# Shaping a minibinder against azurin

The target is azurin, from Pseudomonadota.

Target sequence: MFNQQRKSIQRIIASSLLSGAITLLPQFALAADGCDIVIEATDAMTFSSKEIAVKKSCKAFNITLKHVGKLGKNIMGHNLVIAKEADQKAVLEDGSKAGTANEYLKPNDTRVVAYTKLIGGGEQAATQLTLAKLDTKANYVFFCSFPGHAFMMKGVVKFI

Starting minibinder: MSEEFEELLKTDEEAREFYRYMQEKLERFKKEGEDVSPEEVAEFNEYMEDFVDRMEKEKGYFQ

Predicted structure:
Amino acid sequence: MFNQQRKSIQRIIASSLLSGAITLLPQFALAADGCDIVIEATDAMTFSSKEIAVKKSCKAFNITLKHVGKLGKNIMGHNLVIAKEADQKAVLEDGSKAGTANEYLKPNDTRVVAYTKLIGGGEQAATQLTLAKLDTKANYVFFCSFPGHAFMMKGVVKFI
Amino acid sequence: MSEEFEELLKTDEEAREFYRYMQEKLERFKKEGEDVSPEEVAEFNEYMEDFVDRMEKEKGYFQ
Repeated sequence: MFNQQRKSIQRIIASSLLSGAITLLPQFALAADGCDIVIEATDAMTFSSKEIAVKKSCKAFNITLKHVGKLGKNIMGHNLVIAKEADQKAVLEDGSKAGTANEYLKPNDTRVVAYTKLIGGGEQAATQLTLAKLDTKANYVFFCSFPGHAFMMKGVVKFI
Repeated sequence: MSEEFEELLKTDEEAREFYRYMQEKLERFKKEGEDVSPEEVAEFNEYMEDFVDRMEKEKGYFQ
């Protein structure tokens, strides 16, 4: 069945929770084929992985960030930001200048290819990496842009 | 923890001292919970940023 263009609102409200379909997600988020990952972030200022392995066959790759700690966003806030390694420092500097009002990311920073909102303990957020927009020969990293976190909260994105 | 910081902890005493202080502070924040003042948060954030800045500028880390 088609059902993806009936009006996005109805699809959401159809609360296919009941009908179970297929479901829930934006059609790009239904990736049960290895195009998704869950990354945990902690009160110890860590990500659960040093690497995100992205299959080149994924048109979109879904990332869920879960903050498994207890500390609030103002103390131990985390996001997950993806940019070229060569751009990371400038993204961080501009994010710090953008301040809390912009969740430590420069608005519309074209160097950022995916990012989650900033979250605190017990929360989660998601983002999607669209592979068509990337140079898969470049070195990409993921990091937290909360001031002072990236030196511990950084890993590599690999295309496999 | 990033690979660069893991390696730094093996070889740099200032980084180890910083990491111990950071962990001690975070444990206190977890015990205080919502009673952590904005001033305490600002001081901690400045401490983190100062450490990173010093390591970058004085020792060439985190480039």

All structures and effects described here come from computational prediction, and none has been confirmed by experiment.

## The first and third helices

The first variant combined E6W and N45W. In the starting design, our initial reference, binder Glu6 formed a salt bridge with target Lys50, while binder Asn45 only grazed target Asn74, Ile75 and Phe146. Predicted binding was greatly reduced. Trp45 reached target Met45, Met76, Phe146 and His149 and hydrogen-bonded to the backbone of Ile75. Trp6 moved onto target Met152, leaving binder Glu3 to pair with Lys50. But binder Ser2 lost its hold on Met152, and binder Phe51 left target Phe151. The bulky rings may have gained their contacts by unseating others.

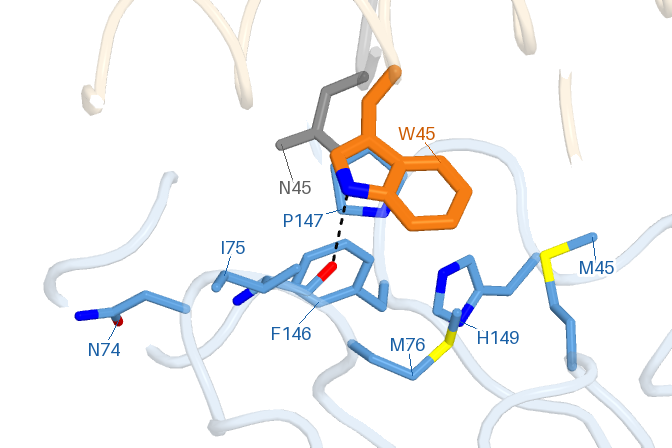
N45W near target Met45, Ile75, Met76 and Phe146, with the old side chain in gray, the new one in orange and target residues in blue. These views use one predicted model apiece and draw its polar contacts as dashes; some don't hold up in repeat predictions, and the text doesn't count them.

Next came F5Y, V41A and N45D. Binder Phe5 lay against target Phe151 and Met152, binder Val41 rested on target Ile75, and binder Asn45 made only glancing contacts. The trio underperformed badly in silico, and no reliable binding arrangement emerged. Each mutation added polarity or removed nonpolar surface near a greasy part of the target, though their effects could not be separated.

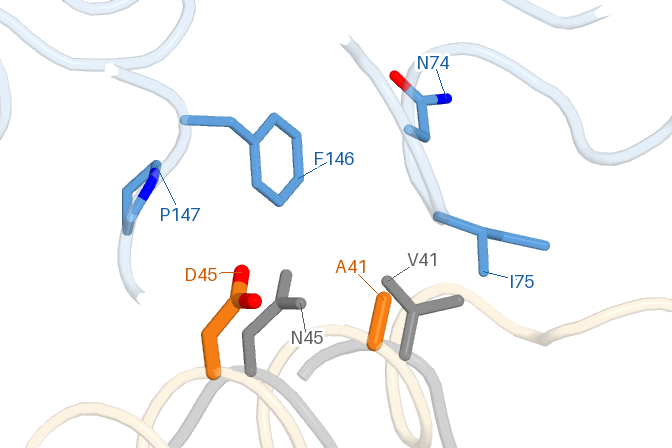
N45D and V41A, laid onto the reference pose, near target Asn74, Ile75 and Phe146.

F5R changed only the binder ring that touched target Phe151 and Met152. It was computed to be highly unfavorable, leaving the binder's placement uncertain. Arginine's charge is costly to bury against hydrophobic side chains, so this position probably needs to stay nonpolar.

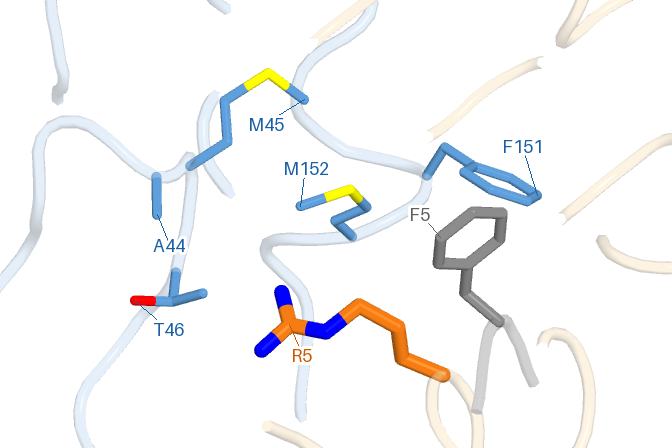
F5R beside target Met45, Phe151 and Met152.

## Contacts around Met152 and the Ile75–Met76 patch

M1S, L26F and N45Q were tested together. Binder Met1 touched target Met152, Leu26 in the binder's second helix met target Met76, and binder Asn45 skimmed the surface near target Asn74. The combination was predicted to impair binding severely, and the complex could not be modelled with confidence. Crowding by the larger phenylalanine is one possibility, but either of the other mutations could have been responsible.

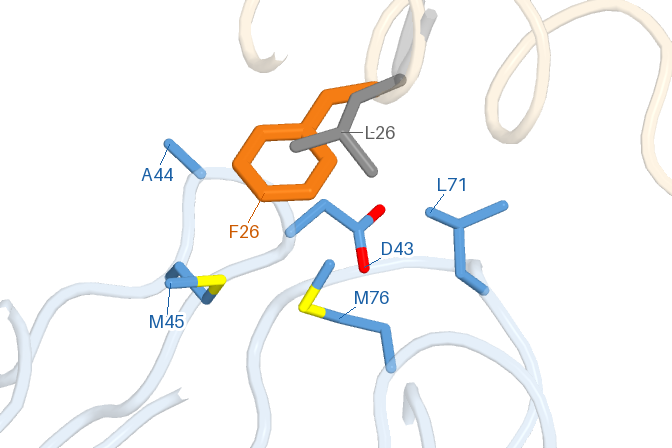
L26F, laid onto the reference pose, near target Asp43, Leu71 and Met76.

Another variant paired E6W with V41W, replacing the binder's salt bridge to target Lys50 and its compact contact with target Ile75. Predicted binding fell sharply, with no dependable pose to inspect. Tryptophan may be too large for position 41, although E6W, also present in the first variant, was an equally plausible cause.

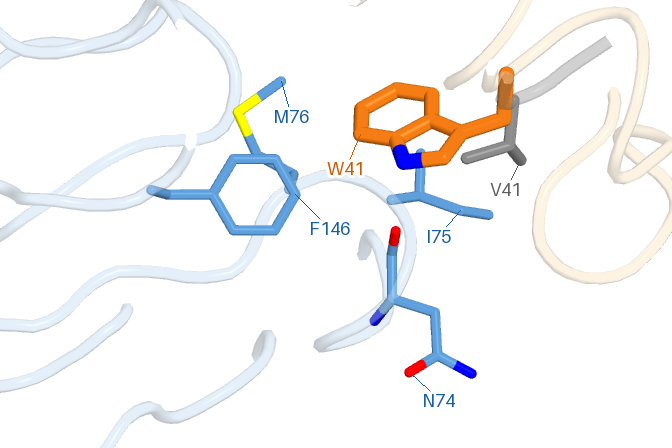
V41W near target Asn74, Ile75, Met76 and Phe146.

M1Q, E6R and E49D altered binder residues that touched target Met152, Lys50 and Pro147, respectively. This set proved strongly unfavorable in the calculations and gave no trustworthy docking position. Arginine at position 6 would put a positive charge beside the target's lysine, a possible source of repulsion, but that mutation was never tested alone.

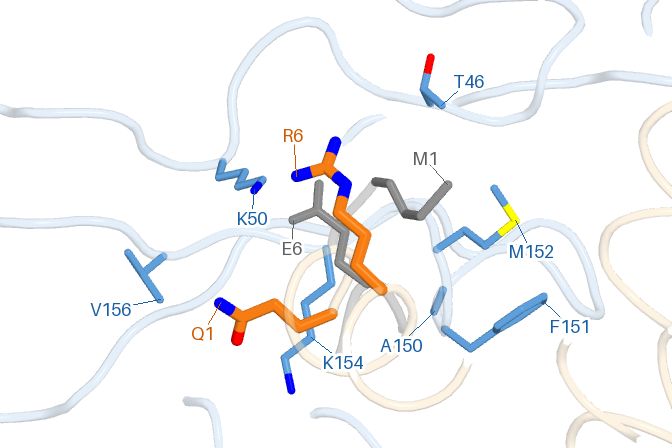
M1Q and E6R, laid onto the reference pose, near target Lys50, Phe151 and Met152.

## Charged positions on the binder helices

E7R and E58K reversed the charges of two binder glutamates, neither of which had a consistent partner on azurin. Predicted binding was essentially unchanged. The new side chains also stayed clear of the target, which probably explains the tolerance. Elsewhere, binder Leu26 lost touch with target Met76 and binder Lys30 with target Leu71, at no evident cost.

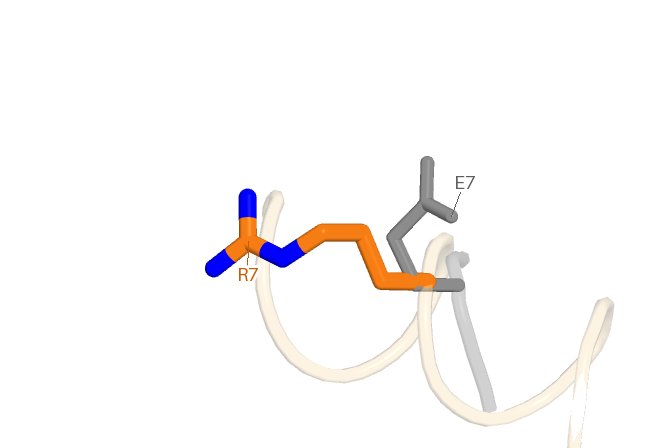
E7R, with no target residue close enough to be drawn.

The next variant carried F18I, E49K and E56A. Binder Phe18 sat against target Phe151, Glu49 leaned on target Pro147, and Glu56 just brushed target Lys89. It underperformed the reference in silico by a wide margin. Lys49 still reached Pro147, but Ile18 and Ala56 had no lasting contacts, and binder Met48 and Val52 both came away from Phe151. Binder Glu4 gained a salt bridge to target Lys154 while also approaching the like-charged target Glu85. The thinner cover around Phe151 may have been the main cost, though no single mutation could be blamed.

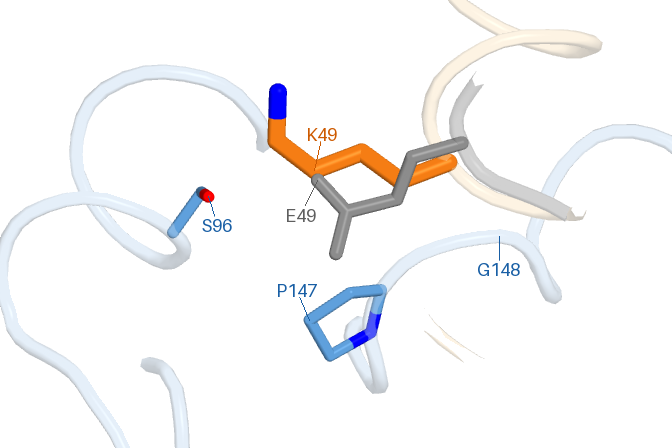
E49K near target Ser96, Pro147 and Gly148.

## The surfaces facing Met76, Ile75 and Pro147

L26V shortened the binder side chain that met target Met76 in the reference. Predicted binding improved, and this variant became the new reference. Val26 settled against target Asp43 and Leu71, while binder Phe44 took up contact with Met76. The smaller side chain may have let the helices sit more comfortably on the target, a reading consistent with the poor showing of the variant containing L26F.

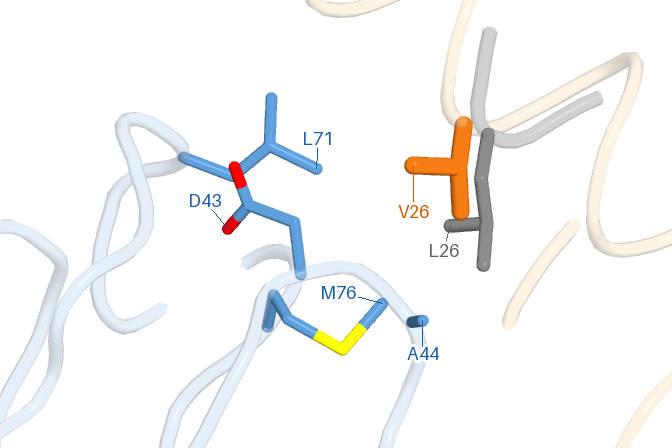
L26V among target Asp43, Ala44, Leu71 and Met76.

On that background, V41I and E49V changed the binder residues resting on target Ile75 and Pro147. The pair outperformed the reference in silico, and both were carried forward. Ile41 kept Ile75 and extended to target Asn74, while Val49 maintained the contact with Pro147. An extra methylene may fill space at position 41 more suitably than the earlier alanine or tryptophan did. At position 49, a nonpolar side chain plausibly suits the proline ring better than glutamate, aspartate or lysine. The credit could belong to either mutation or to both.

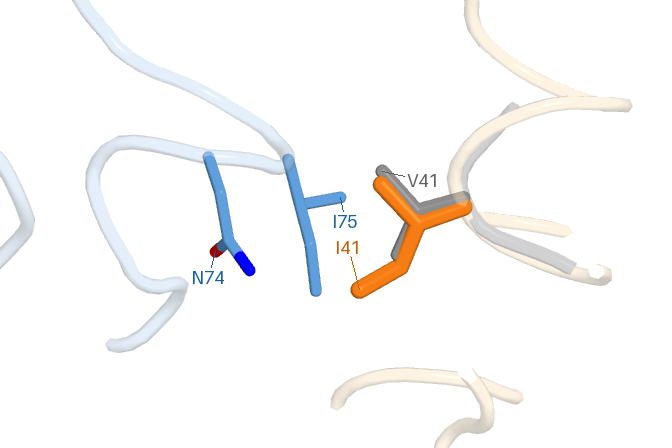
V41I beside target Asn74 and Ile75.

## Aromatic contacts with Phe151 and Met76

F62Y added a hydroxyl to the ring near the binder's C-terminus that touched target Phe151. The mutation was predicted to impair binding and was not kept. Tyr62 had no stable target contact. Binder Phe18 shifted from Phe151 to target Met152, binder Met22 left Met152, and binder Leu8 moved onto Phe151. The hydroxyl may have favored a more exposed position for the ring, unsettling the hydrophobic cluster.

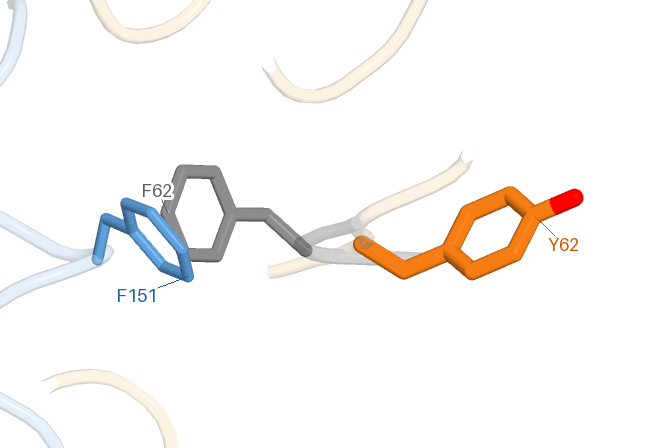
F62Y and target Phe151.

F44V swapped out the binder phenylalanine that spanned target Ile75 and Met76. The result was a large reduction in predicted binding. Val44 retained only Ile75, and binder Met22 lost target Met152. New contacts, including those from binder Met48 to target Gly148 and His149, did not compensate. Valine was probably too short to cover Met76, a job that position 26 had already given up.

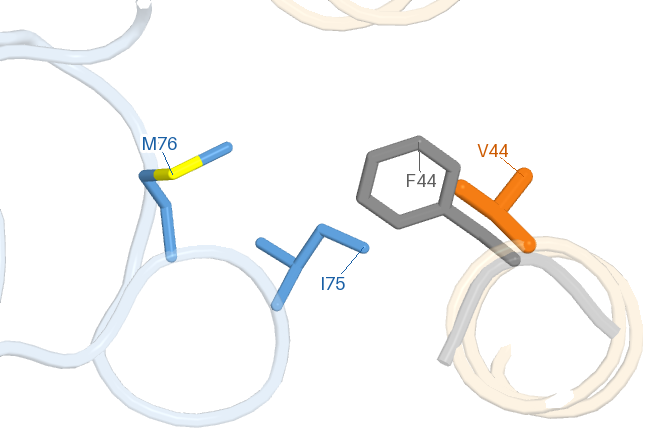
F44V beside target Ile75 and Met76.

## The surface around target Met45

M22F, F29L and M48I were introduced together. In the reference, binder Met22 touched target Met152, Phe29 lay on target Ile75, and Met48 rested on target Met45. The combination was computed to be favorable and became the reference. Phe22 lay across target Ala44, Met45 and Met76, and Ile48 kept Met45 while adding target Gly148. Leu29 only grazed target Leu71 and Ile75, and binder Val26 drew away from Leu71. A broad nonpolar ring against the target's methionines is an appealing explanation, but the gain belonged to the set as a whole.

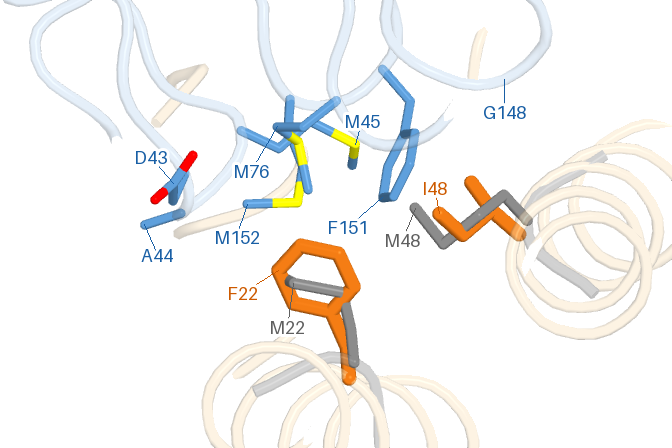
M22F and M48I near target Ala44, Met45, Met76, Gly148 and Met152.

## The edge near Lys89

E56D shortened a binder glutamate that had no persistent target contact in the current reference. It made no appreciable difference to predicted binding, and Glu56 was retained. Asp56 did form a salt bridge with target Lys89. Such pairs may add little at an exposed edge, where water already solvates both charges well.

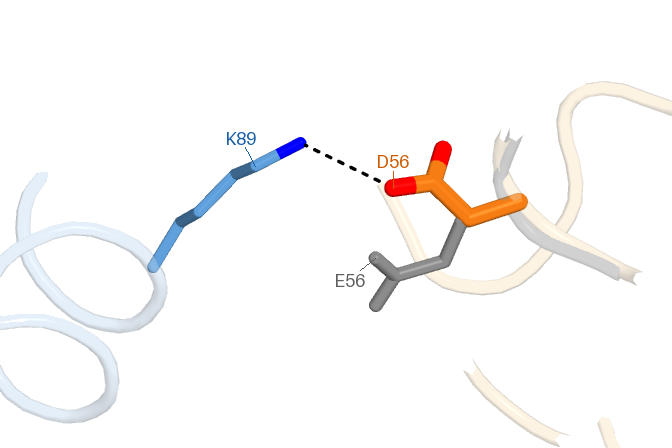
E56D and target Lys89.

## The Asp43–Met45 loop and neighboring Ile75

F22Y put a hydroxyl on the binder ring covering target Ala44, Met45 and Met76. This variant underperformed in silico, so Phe22 stayed. Tyr22 preserved those contacts and added hydrogen bonds to the backbone of target Asp43 and Met45, so the contacts alone did not explain the decline. Perhaps the new bonds failed to repay the cost of stripping water from the hydroxyl.

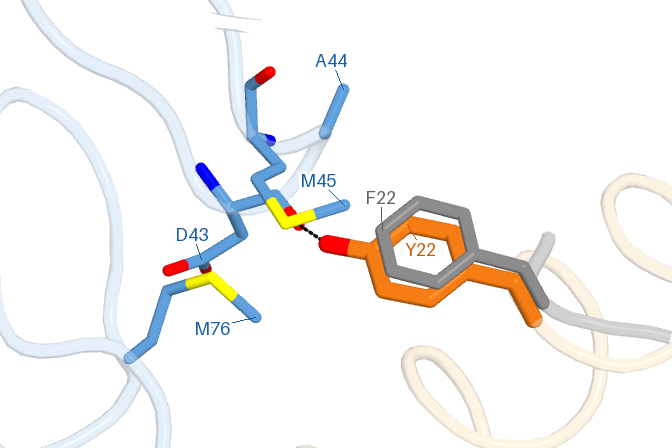
F22Y among target Asp43, Ala44, Met45 and Met76.

V36I enlarged a binder loop residue that only brushed target Ile75. Predicted binding stayed about level, and the reference was kept. Ile36 lightly touched target Leu71 and Ile75, and binder Leu29 came into firmer contact with Ile75. These adjustments were probably too peripheral to matter.

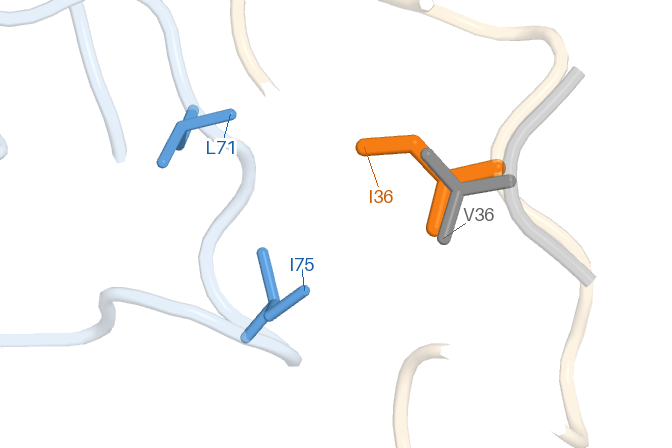
V36I near target Leu71 and Ile75.

## The whole interface

The best design overall carried M22F, L26V, F29L, V41I, M48I and E49V. It far outperformed the starting design in silico, and its interface was predicted with confidence.

Final sequence: MSEEFEELLKTDEEAREFYRYFQEKVERLKKEGEDVSPEEIAEFNEYIVDFVDRMEKEKGYFQ

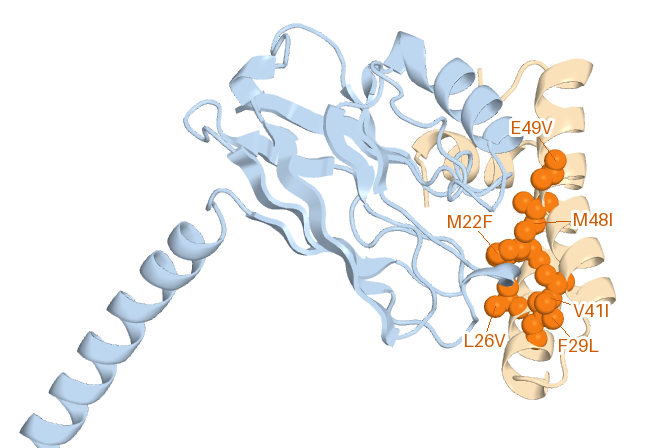
The final complex, with azurin in pale blue, the binder in pale orange and the side chains that differ from the start as orange spheres.

The predictions favor broad, closely fitted hydrophobic cover of azurin's loops. Target Phe151 is best surrounded by binder Phe5, Phe18, Phe51, Val52 and Phe62, with Phe5 also meeting target Met152. Target Met45, Ile75 and Met76 favor nonpolar rings at binder positions 22 and 44. Single mutations give the clearest support to phenylalanine at positions 5, 22, 44 and 62, and to a compact valine at 26.

Around those rings, the favored design places branched aliphatic side chains: Ile41 on target Asn74 and Ile75, Ile48 on target Met45 and Gly148, and Val49 on target Pro147. These were only tested in combinations. It also keeps a few polar links, from binder Ser2 to the backbone of target Phe151 and Met152, from binder Glu6 to target Lys50, and from binder Asn45 to the backbone of target Asn74. Every variant that replaced Glu6 or Asn45 did much worse in the predictions, though always alongside other mutations.

The calculations argue against a charge at binder position 5, hydroxyls on the rings at 22 and 62, and shrinking position 44. More tentatively, they discourage tryptophan at 6, 41 and 45. An extra hydrogen bond or edge salt bridge did not by itself improve predicted binding, so the nonpolar fit deserves attention first.